# Tuning a minibinder against a DUF6843 protein

The target was a DUF6843 domain-containing protein from Hahella.

Target sequence: MNKLPICLLLTSMSLVAACGQKAASPEPEIYLLPDNFVGKFYILFNTPAGEPVRHEKESRIYDIPPSGVLLTQGELNEGWIAAEDVKYYYVREDGQRVEIKGRWTTSLDDTAENRNDPELTIFGGGVGVISDPSIPCSVTYQSYYVGLKADVLEGKNQFGLDEYLDKHPFQCPMK

Starting binder sequence: GIVVLEAPADPEQIPAIARAIKSYPTADKVIVKLSGSMREFLEVAEEVASRLPPDQHVVFENEDPNR

Predicted starting complex, target first:
């Protein structure tokens, strides 16, 4: 028996609990970054060779590898998430999580104030879709940057997702 | 070179967006900034991408992400 037919057999006429629509609001998110990681990072969704979605209680976990590119089998966590429901941490060698609290939510002007700001900050992260000649599918992704405002303004620690895809085998979803 | 296009994430504009992208066959990359909700963005970007030549390098970005 396939999972789909079981839902139909269990309810005479309401498929609310077993086959119901997943919650309208997205799951809370926790991002785990390697200790001392700075720069661009990406999450690539719907990638069969990627990691299964992890959870801690109600929160979805994105465990970012040292490469800065996390492949996940999961779908984009679509929708609006309240600021208090999104957390970013460095994970120290002993496993201690240290929260990254800086957030940049406006356009970043090149000013002396921004170039001198010492606060480590999370920038982005947009949703994108990339179509690259090296792969026979499009890829849905999110992109972020962690680092100093001065470093962003100077273009430091950047890399394109196309650069990654050119260098790494990528398995597209099966039909 | 790099070409940047901007459009609303409007399903009715999918053919026009696809035509605009295809008009730059020699660009090294075409960046398409789509303004709209995440749902509208995904609908438009994925459908346009499915209509493009496989040899074209195209990146769709949501201009107004809600995250």
């Amino acid at each position: 028996m396939n999972k789909l037919p079981i839902c139909l057999l269990l309810t005479s006429m309401s498929l609310v609990a077993a086959c119901g629509q997943k919650a309208a609001s997205p799951e809370p998110e926790i991002y785990l970054l390697p200790d001392n990681f700075v720069g661009k990072f990406y999450i690539l969704f719907n990638t069969p060779a990627g990691e299964p979605v992890r959870h801690e209680k109600e929160s979805r976990i994105y465990d970012i590898p040292p490469s800065g590119v996390l492949l996940t089998q999961g779908e984009l966590n679509e929708g609006w998430i309240a600021a208090e429901d999104v957390k970013y941490y460095y994970v120290r060698e002993d496993g201690q999580r240290v929260e990254i609290k800086g957030r940049w939510t406006t356009s970043l002007d090149d000013t002396a104030e921004n170039r001198n700001d010492p606060e480590l900050t999370i920038f982005g992260g947009g949703v994108g879709v990339i179509s690259d000649p090296s792969i026979p599918c499009s890829v849905t992704y999110q992109s972020y940057y962690v680092g100093l405002k001065a470093d962003v303004l100077e273009g430091k620690n950047q890399f394109g997702l196309d650069e990654y895809l050119d260098k790494h085998p990528f398995q597209c979803p099966m039909k | 070179g790099i070409v940047v296009l901007e459009a609303p994430a409007d399903p009715e504009q999918i053919p026009a967006i696809a035509r605009a992208i295809k008009s730059y066959p020699t660009a090294d990359k075409v960046i398409v900034k789509l303004s709209g909700s995440m749902r509208e963005f995904l609908e438009v970007a994925e459908e346009v991408a499915s209509r493009l030549p496989p040899d074209q390098h195209v990146v769709f970005e949501n201009e107004d992400p809600n995250r």

All structures and binding outcomes here came from computed predictions, not measurements.

## Round 1

Phe60Val+Glu61Arg altered the starting binder's third strand. Phe60 had packed against target Val129 and hydrogen-bonded to it, backbone to backbone, while Glu61 grazed target Val127 and Gly128. The variant was predicted to bind much more weakly, with no reliable placement on the target. Lost aromatic packing, the charge reversal or both may have been responsible.

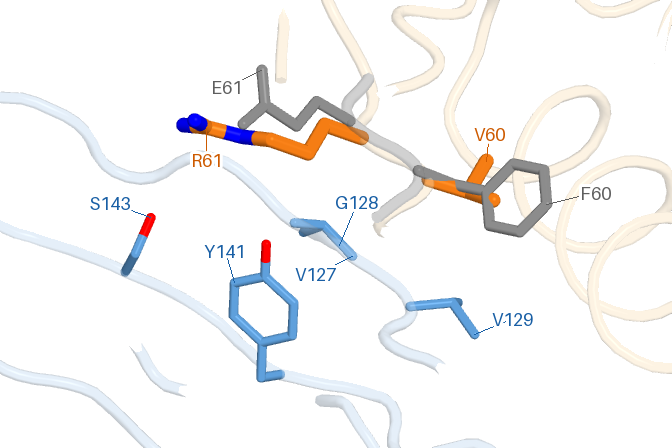
Phe60Val+Glu61Arg near target Val127, Gly128 and Val129, with old side chains gray, new ones orange and target residues blue. Only one of the repeated predictions is pictured each time, with dashes for its possible hydrogen bonds; the text goes by what most predictions agree on, which may be fewer bonds.

## Round 2

Phe41Arg+Glu46Phe+Ala49Leu changed the binder's second helix. Phe41 had covered target Val127, Gly128 and Val129, Glu46 hydrogen-bonded to target Thr140, and Ala49 brushed target Ser138. This combination scored far below the baseline, and its binding geometry was uncertain. Plausibly, arginine suited the nonpolar patch poorly, and phenylalanine could not replace the hydrogen bond.

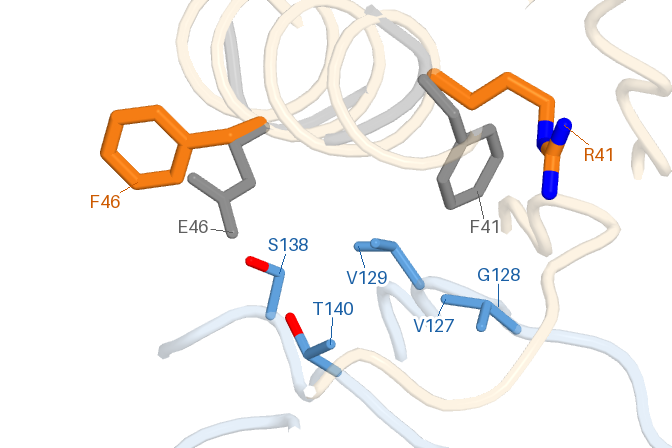
Phe41Arg+Glu46Phe, overlaid on the baseline pose, near target Val127, Val129 and Thr140.

## Round 3

Phe41Met+Gln56Glu+Glu61Asp replaced the same aromatic ring, shortened Glu61 and charged a loop residue that lightly touched target Ser131 and Pro133. The mutations were predicted to weaken binding greatly, leaving no dependable pose. Flexible methionine may have covered the target's valines less well than a flat ring, though its effect was not isolated.

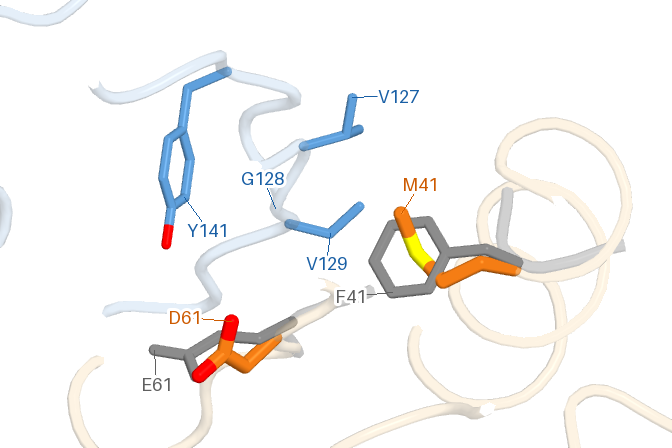
Phe41Met+Glu61Asp, overlaid on the baseline pose, beside target Val127, Gly128 and Val129.

## Round 4

Glu46Arg reversed the charge of the helix residue bonded to target Thr140. The variant was predicted to bind more tightly and became the baseline. Arginine kept that hydrogen bond, while binder Pro65 stopped packing against target Gly126. The contacts did not explain the gain, although a positive charge might have suited this acidic target.

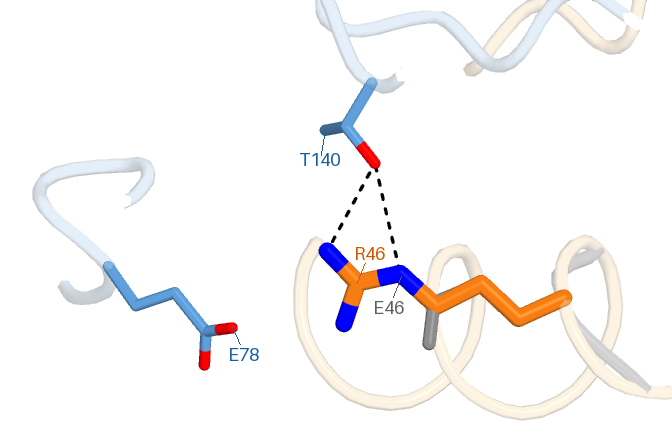
Glu46Arg near target Glu78 and Thr140, with the earlier binder overlaid on the variant's pose.

## Round 5

Arg67Tyr replaced the binder's last residue, which in this baseline formed a salt bridge with target Glu29 and hydrogen bonds to target Gln142 and the Asn77 backbone. It scored below the baseline. Tyrosine merely rested against target Gly125, probably a poor trade for arginine's charged and polar contacts.

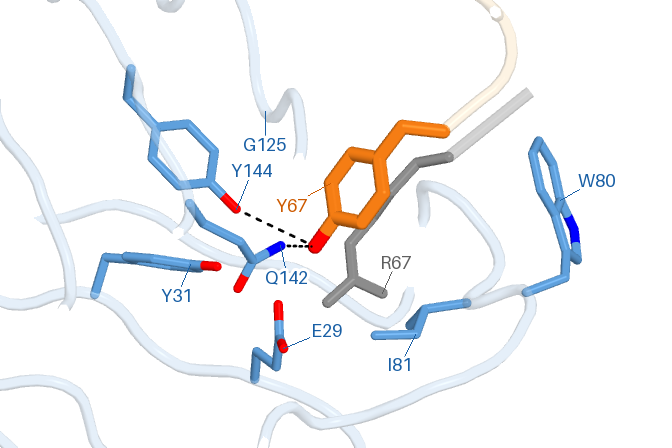
Arg67Tyr near target Glu29, Gly125 and Gln142.

## Round 6

Val3Thr+Glu6Ser+Asp55Phe changed two first-strand residues lacking steady target contact and a loop residue that skimmed target Pro133. The result was predicted to bind more weakly. Contacts at these positions stayed essentially the same, so the cause was unclear.

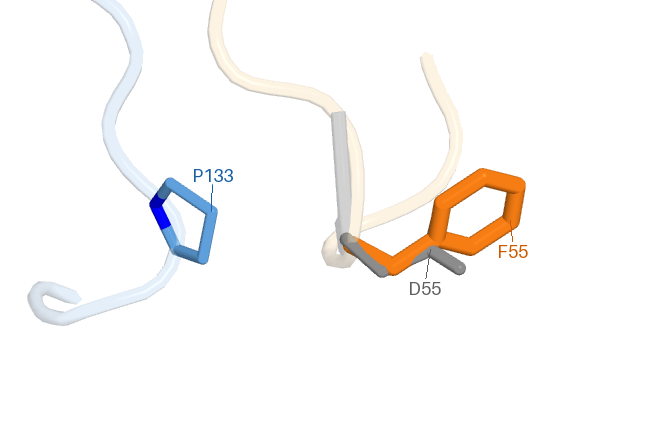
Asp55Phe beside target Pro133.

## Round 7

In Leu5Met+Lys29Ala+Met38Phe, binder Leu5 had no lasting target contact. Lys29, on the second strand, formed a salt bridge with target Asp162, and Met38, on the second helix, lay against target Leu76, Glu78 and Val127. The trio scored far below the baseline and could not be placed reliably. Losing the charge pair or crowding position 38 with a rigid ring could each have contributed.

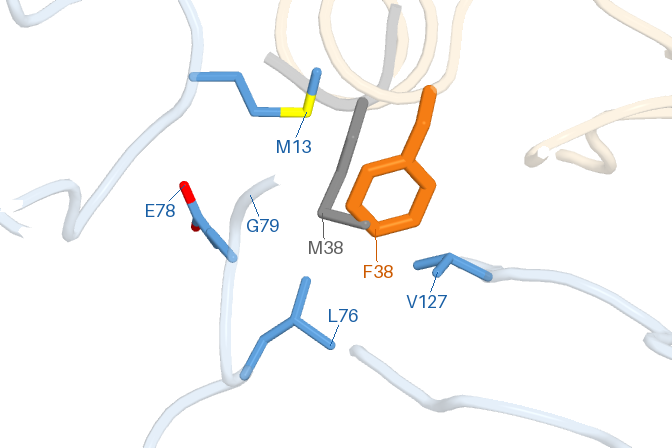
Met38Phe among target Leu76, Glu78, Gly79 and Val127.

## Round 8

Ile17Phe+Gln56Arg+Glu61Asp involved little direct contact. Binder Ile17, in the first helix, had no steady partner, Gln56 brushed target Ser131 and Pro133, and Glu61 grazed target Val127 and Tyr141. These mutations were predicted to weaken binding sharply, with no trustworthy pose. Such faint contacts offered no explanation, though Glu61Asp had also featured in round 3.

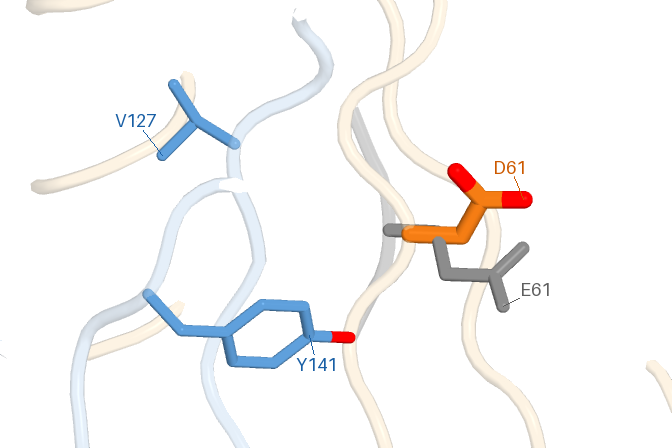
Glu61Asp, overlaid on the baseline pose, near target Val127 and Tyr141.

## Round 9

Met38Gly removed the side chain lying against target Leu76, Glu78 and Val127. Alone, it was predicted to weaken binding greatly, and the pose became uncertain. Glycine probably left a gap, and its flexibility may also have loosened the helix.

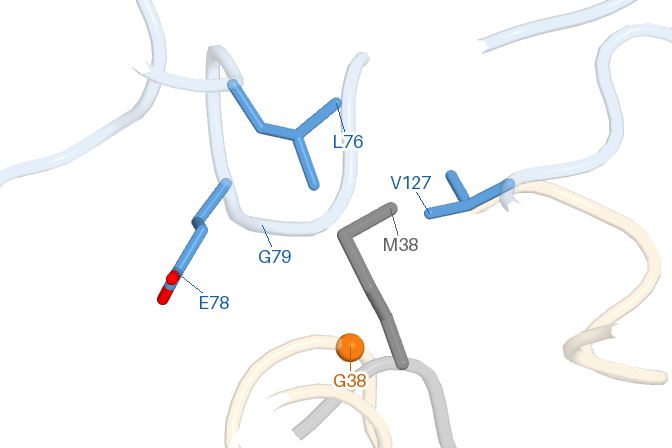
Met38Gly facing target Leu76, Glu78 and Val127.

## Round 10

Met38Gln+His57Leu paired a polar substitution at that site with a change just before the third strand, where His57 contacted target Pro133 and Asp162. The pair was predicted to bind much more tightly and became the baseline.

Gln38 left target Leu76 but kept Glu78 and Val127, and hydrogen-bonded to the target's Gly79 backbone. Leu57 retained histidine's partners and added target Ile130 and Asp132. Either the new bond or the broader packing could have helped.

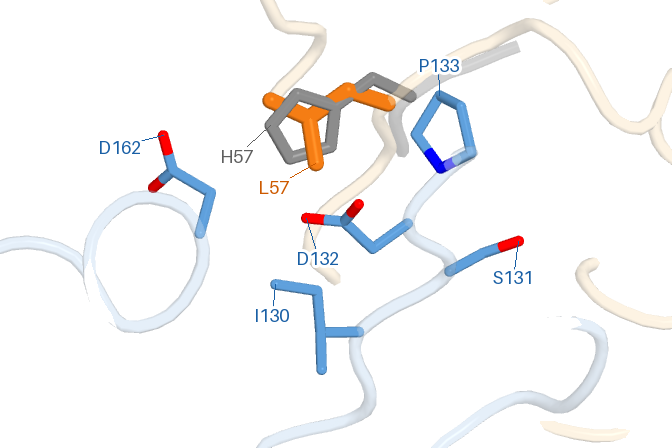
His57Leu beside target Ile130, Asp132, Pro133 and Asp162.

## Round 11

Gln38Met+Gln56Arg+Val59Thr restored methionine in place of the glutamine bonded to target Gly79. It also changed the lightly contacting Gln56 and the strand residue Val59, which packed against target Ile130. The variant scored far below the baseline.

Met38 regained target Leu76 without the hydrogen bond, Arg56 remained peripheral, and Thr59 shifted to target Tyr141. Losing the bond or the nonpolar contact with Ile130 may have mattered.

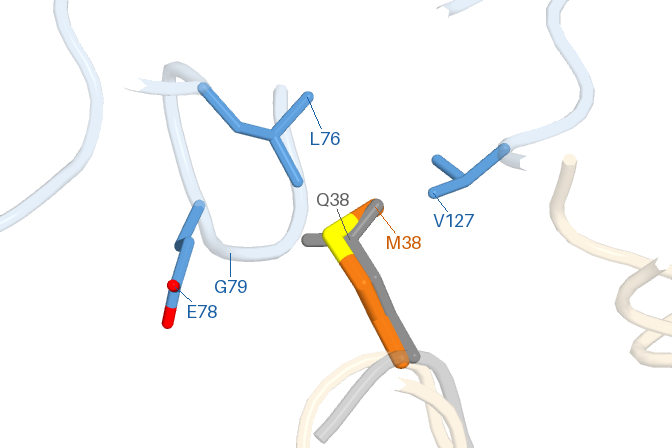
Gln38Met near target Leu76, Glu78, Gly79 and Val127.

## Round 12

Gln38Val+Ala49Ser+Asn66Ser replaced that glutamine again, along with binder Ala49, which brushed target Ser131 and Ser138, and Asn66, which skimmed target Trp80. It scored about level with the baseline, which was retained.

Val38 packed against target Glu78 and Val127, Ser49 touched only lightly, and Ser66 had no steady contact. Binder Leu42 lost target Leu76. The Gly79 hydrogen bond thus appeared dispensable here, pointing tentatively to Val59Thr or Gln56Arg in the previous round's decline.

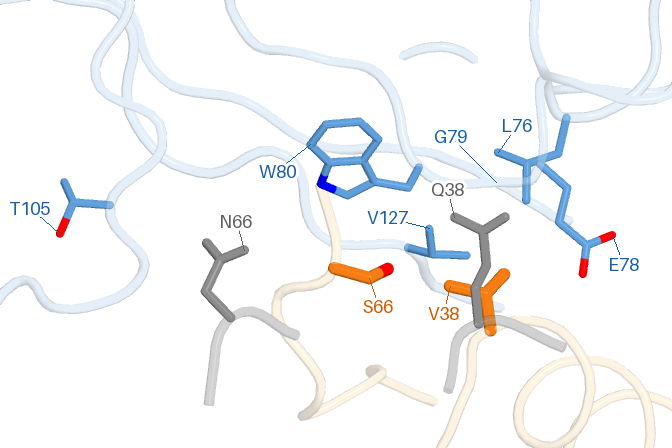
Gln38Val+Asn66Ser near target Glu78, Gly79, Trp80 and Val127.

## Round 13

Pro54Lys changed a binder loop residue in faint contact with target Pro133. Predicted binding was essentially unchanged, and the baseline stayed. Lysine only grazed target Pro133 and Pro136, consistent with a tolerant position at the rim.

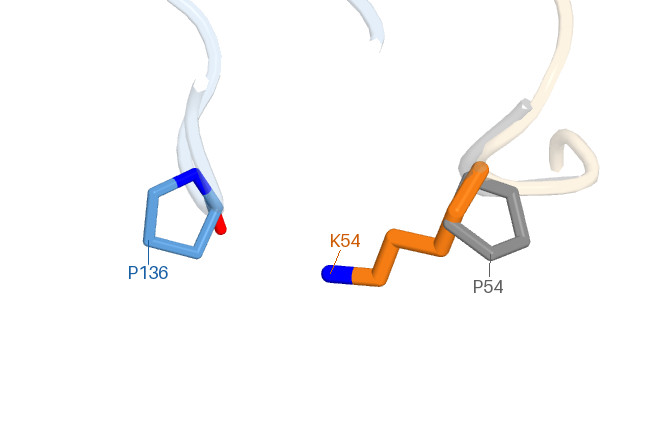
Pro54Lys near target Pro136.

## Round 14

Leu42Trp+Arg46Tyr+Pro54Met changed that rim position and two helix residues: Leu42, packed against target Leu76 and Glu78, and Arg46, bonded to target Thr140. This variant was predicted to bind far more weakly and had no well-defined pose. Since position 54 had tolerated lysine, the bulky aromatics on the helix were the likelier cause.

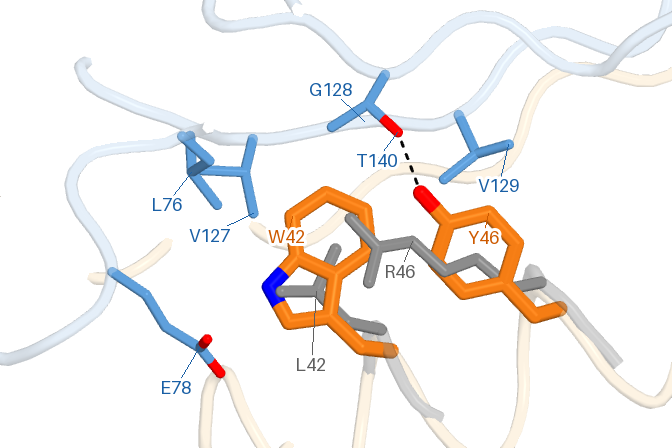
Leu42Trp+Arg46Tyr near target Leu76, Glu78 and Thr140.

## Round 15

Phe60Glu put an acid in place of the binder ring lying against target Val129. It scored far below the baseline, with no reliable placement. Glutamate could in principle keep the backbone hydrogen bond, so this single mutation suggested, in line with round 1, that the large nonpolar side chain mattered.

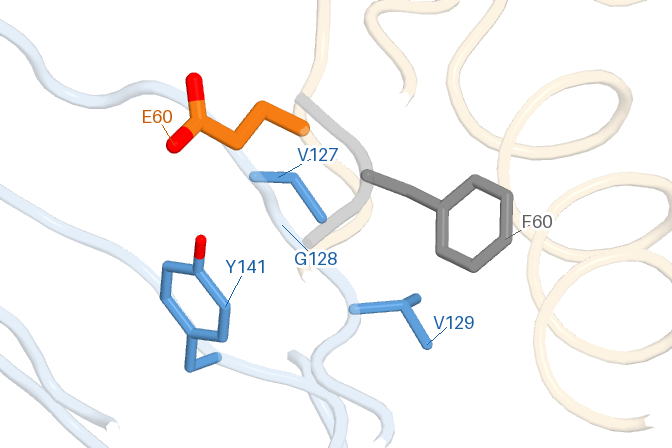
Phe60Glu, overlaid on the baseline pose, beside target Val129 and Tyr141.

## Round 16

Pro8Glu+Asn62Leu+Pro65Asp changed two binder prolines without steady target contact, plus Asn62, whose backbone paired with target Val127. The combination was predicted to strengthen binding and became the baseline.

Glu8 made no steady contact, Leu62 kept the backbone bond, and binder Gln38 lost its packing with target Val127. Asp65 packed against target Gly126 and hydrogen-bonded to the Val127 backbone. This extra anchoring may have helped, though no mutation was tested alone.

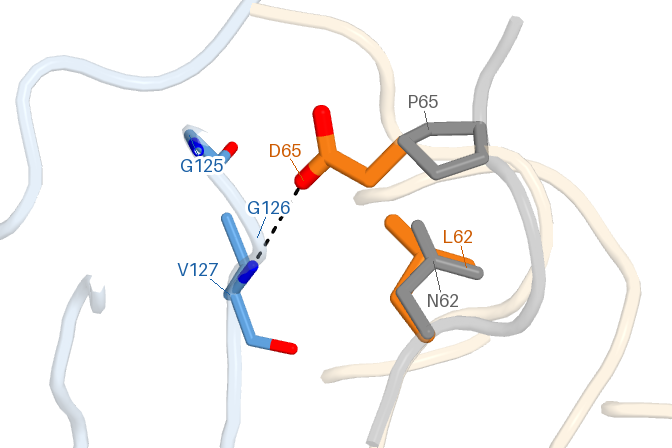
Asn62Leu+Pro65Asp alongside target Gly125, Gly126 and Val127.

## The final design and what the predictions favored

The best design carried Pro8Glu+Met38Gln+Glu46Arg+His57Leu+Asn62Leu+Pro65Asp. It scored far above the start, with a confidently modelled interface.

Final binder sequence: GIVVLEAEADPEQIPAIARAIKSYPTADKVIVKLSGSQREFLEVAREVASRLPPDQLVVFELEDDNR

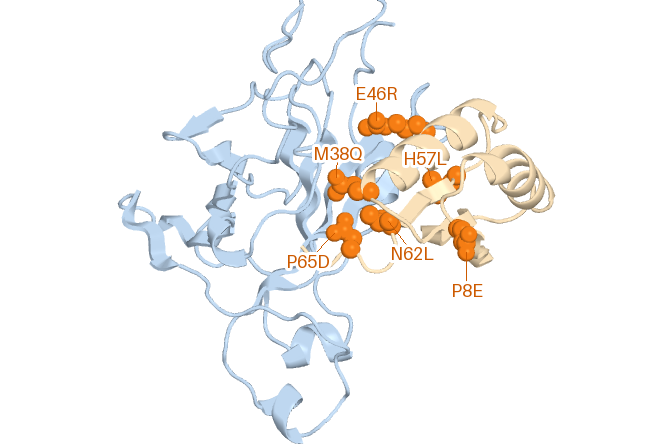
The final complex, with the target pale blue, the binder pale orange and mutated side chains as orange spheres.

The predictions favored a binder strand whose positions 58, 60 and 62 paired with the backbone of target Ser131, Val129 and Val127. Nonpolar side chains covered this stretch: binder Phe41, Ala45 and Phe60 around target Val129, and binder Leu57 and Val59 against target Ile130. Nearby, binder Leu42 met target Leu76, and position 38 accepted a medium-sized side chain such as glutamine or valine.

Charged binder residues completed the preferred interface: Lys29 with target Asp162, Arg46 with target Thr140, Asp65 with the target's Val127 backbone, and Arg67 with target Glu29.

The clearest changes to avoid, each predicted to weaken binding alone, were glycine at binder position 38, glutamate at 60 and tyrosine at 67. Replacing Phe41, Val59 or Glu61, removing Lys29, or placing aromatics at 38, 42 or 46 also looked unfavorable, but that evidence came only from combined mutations.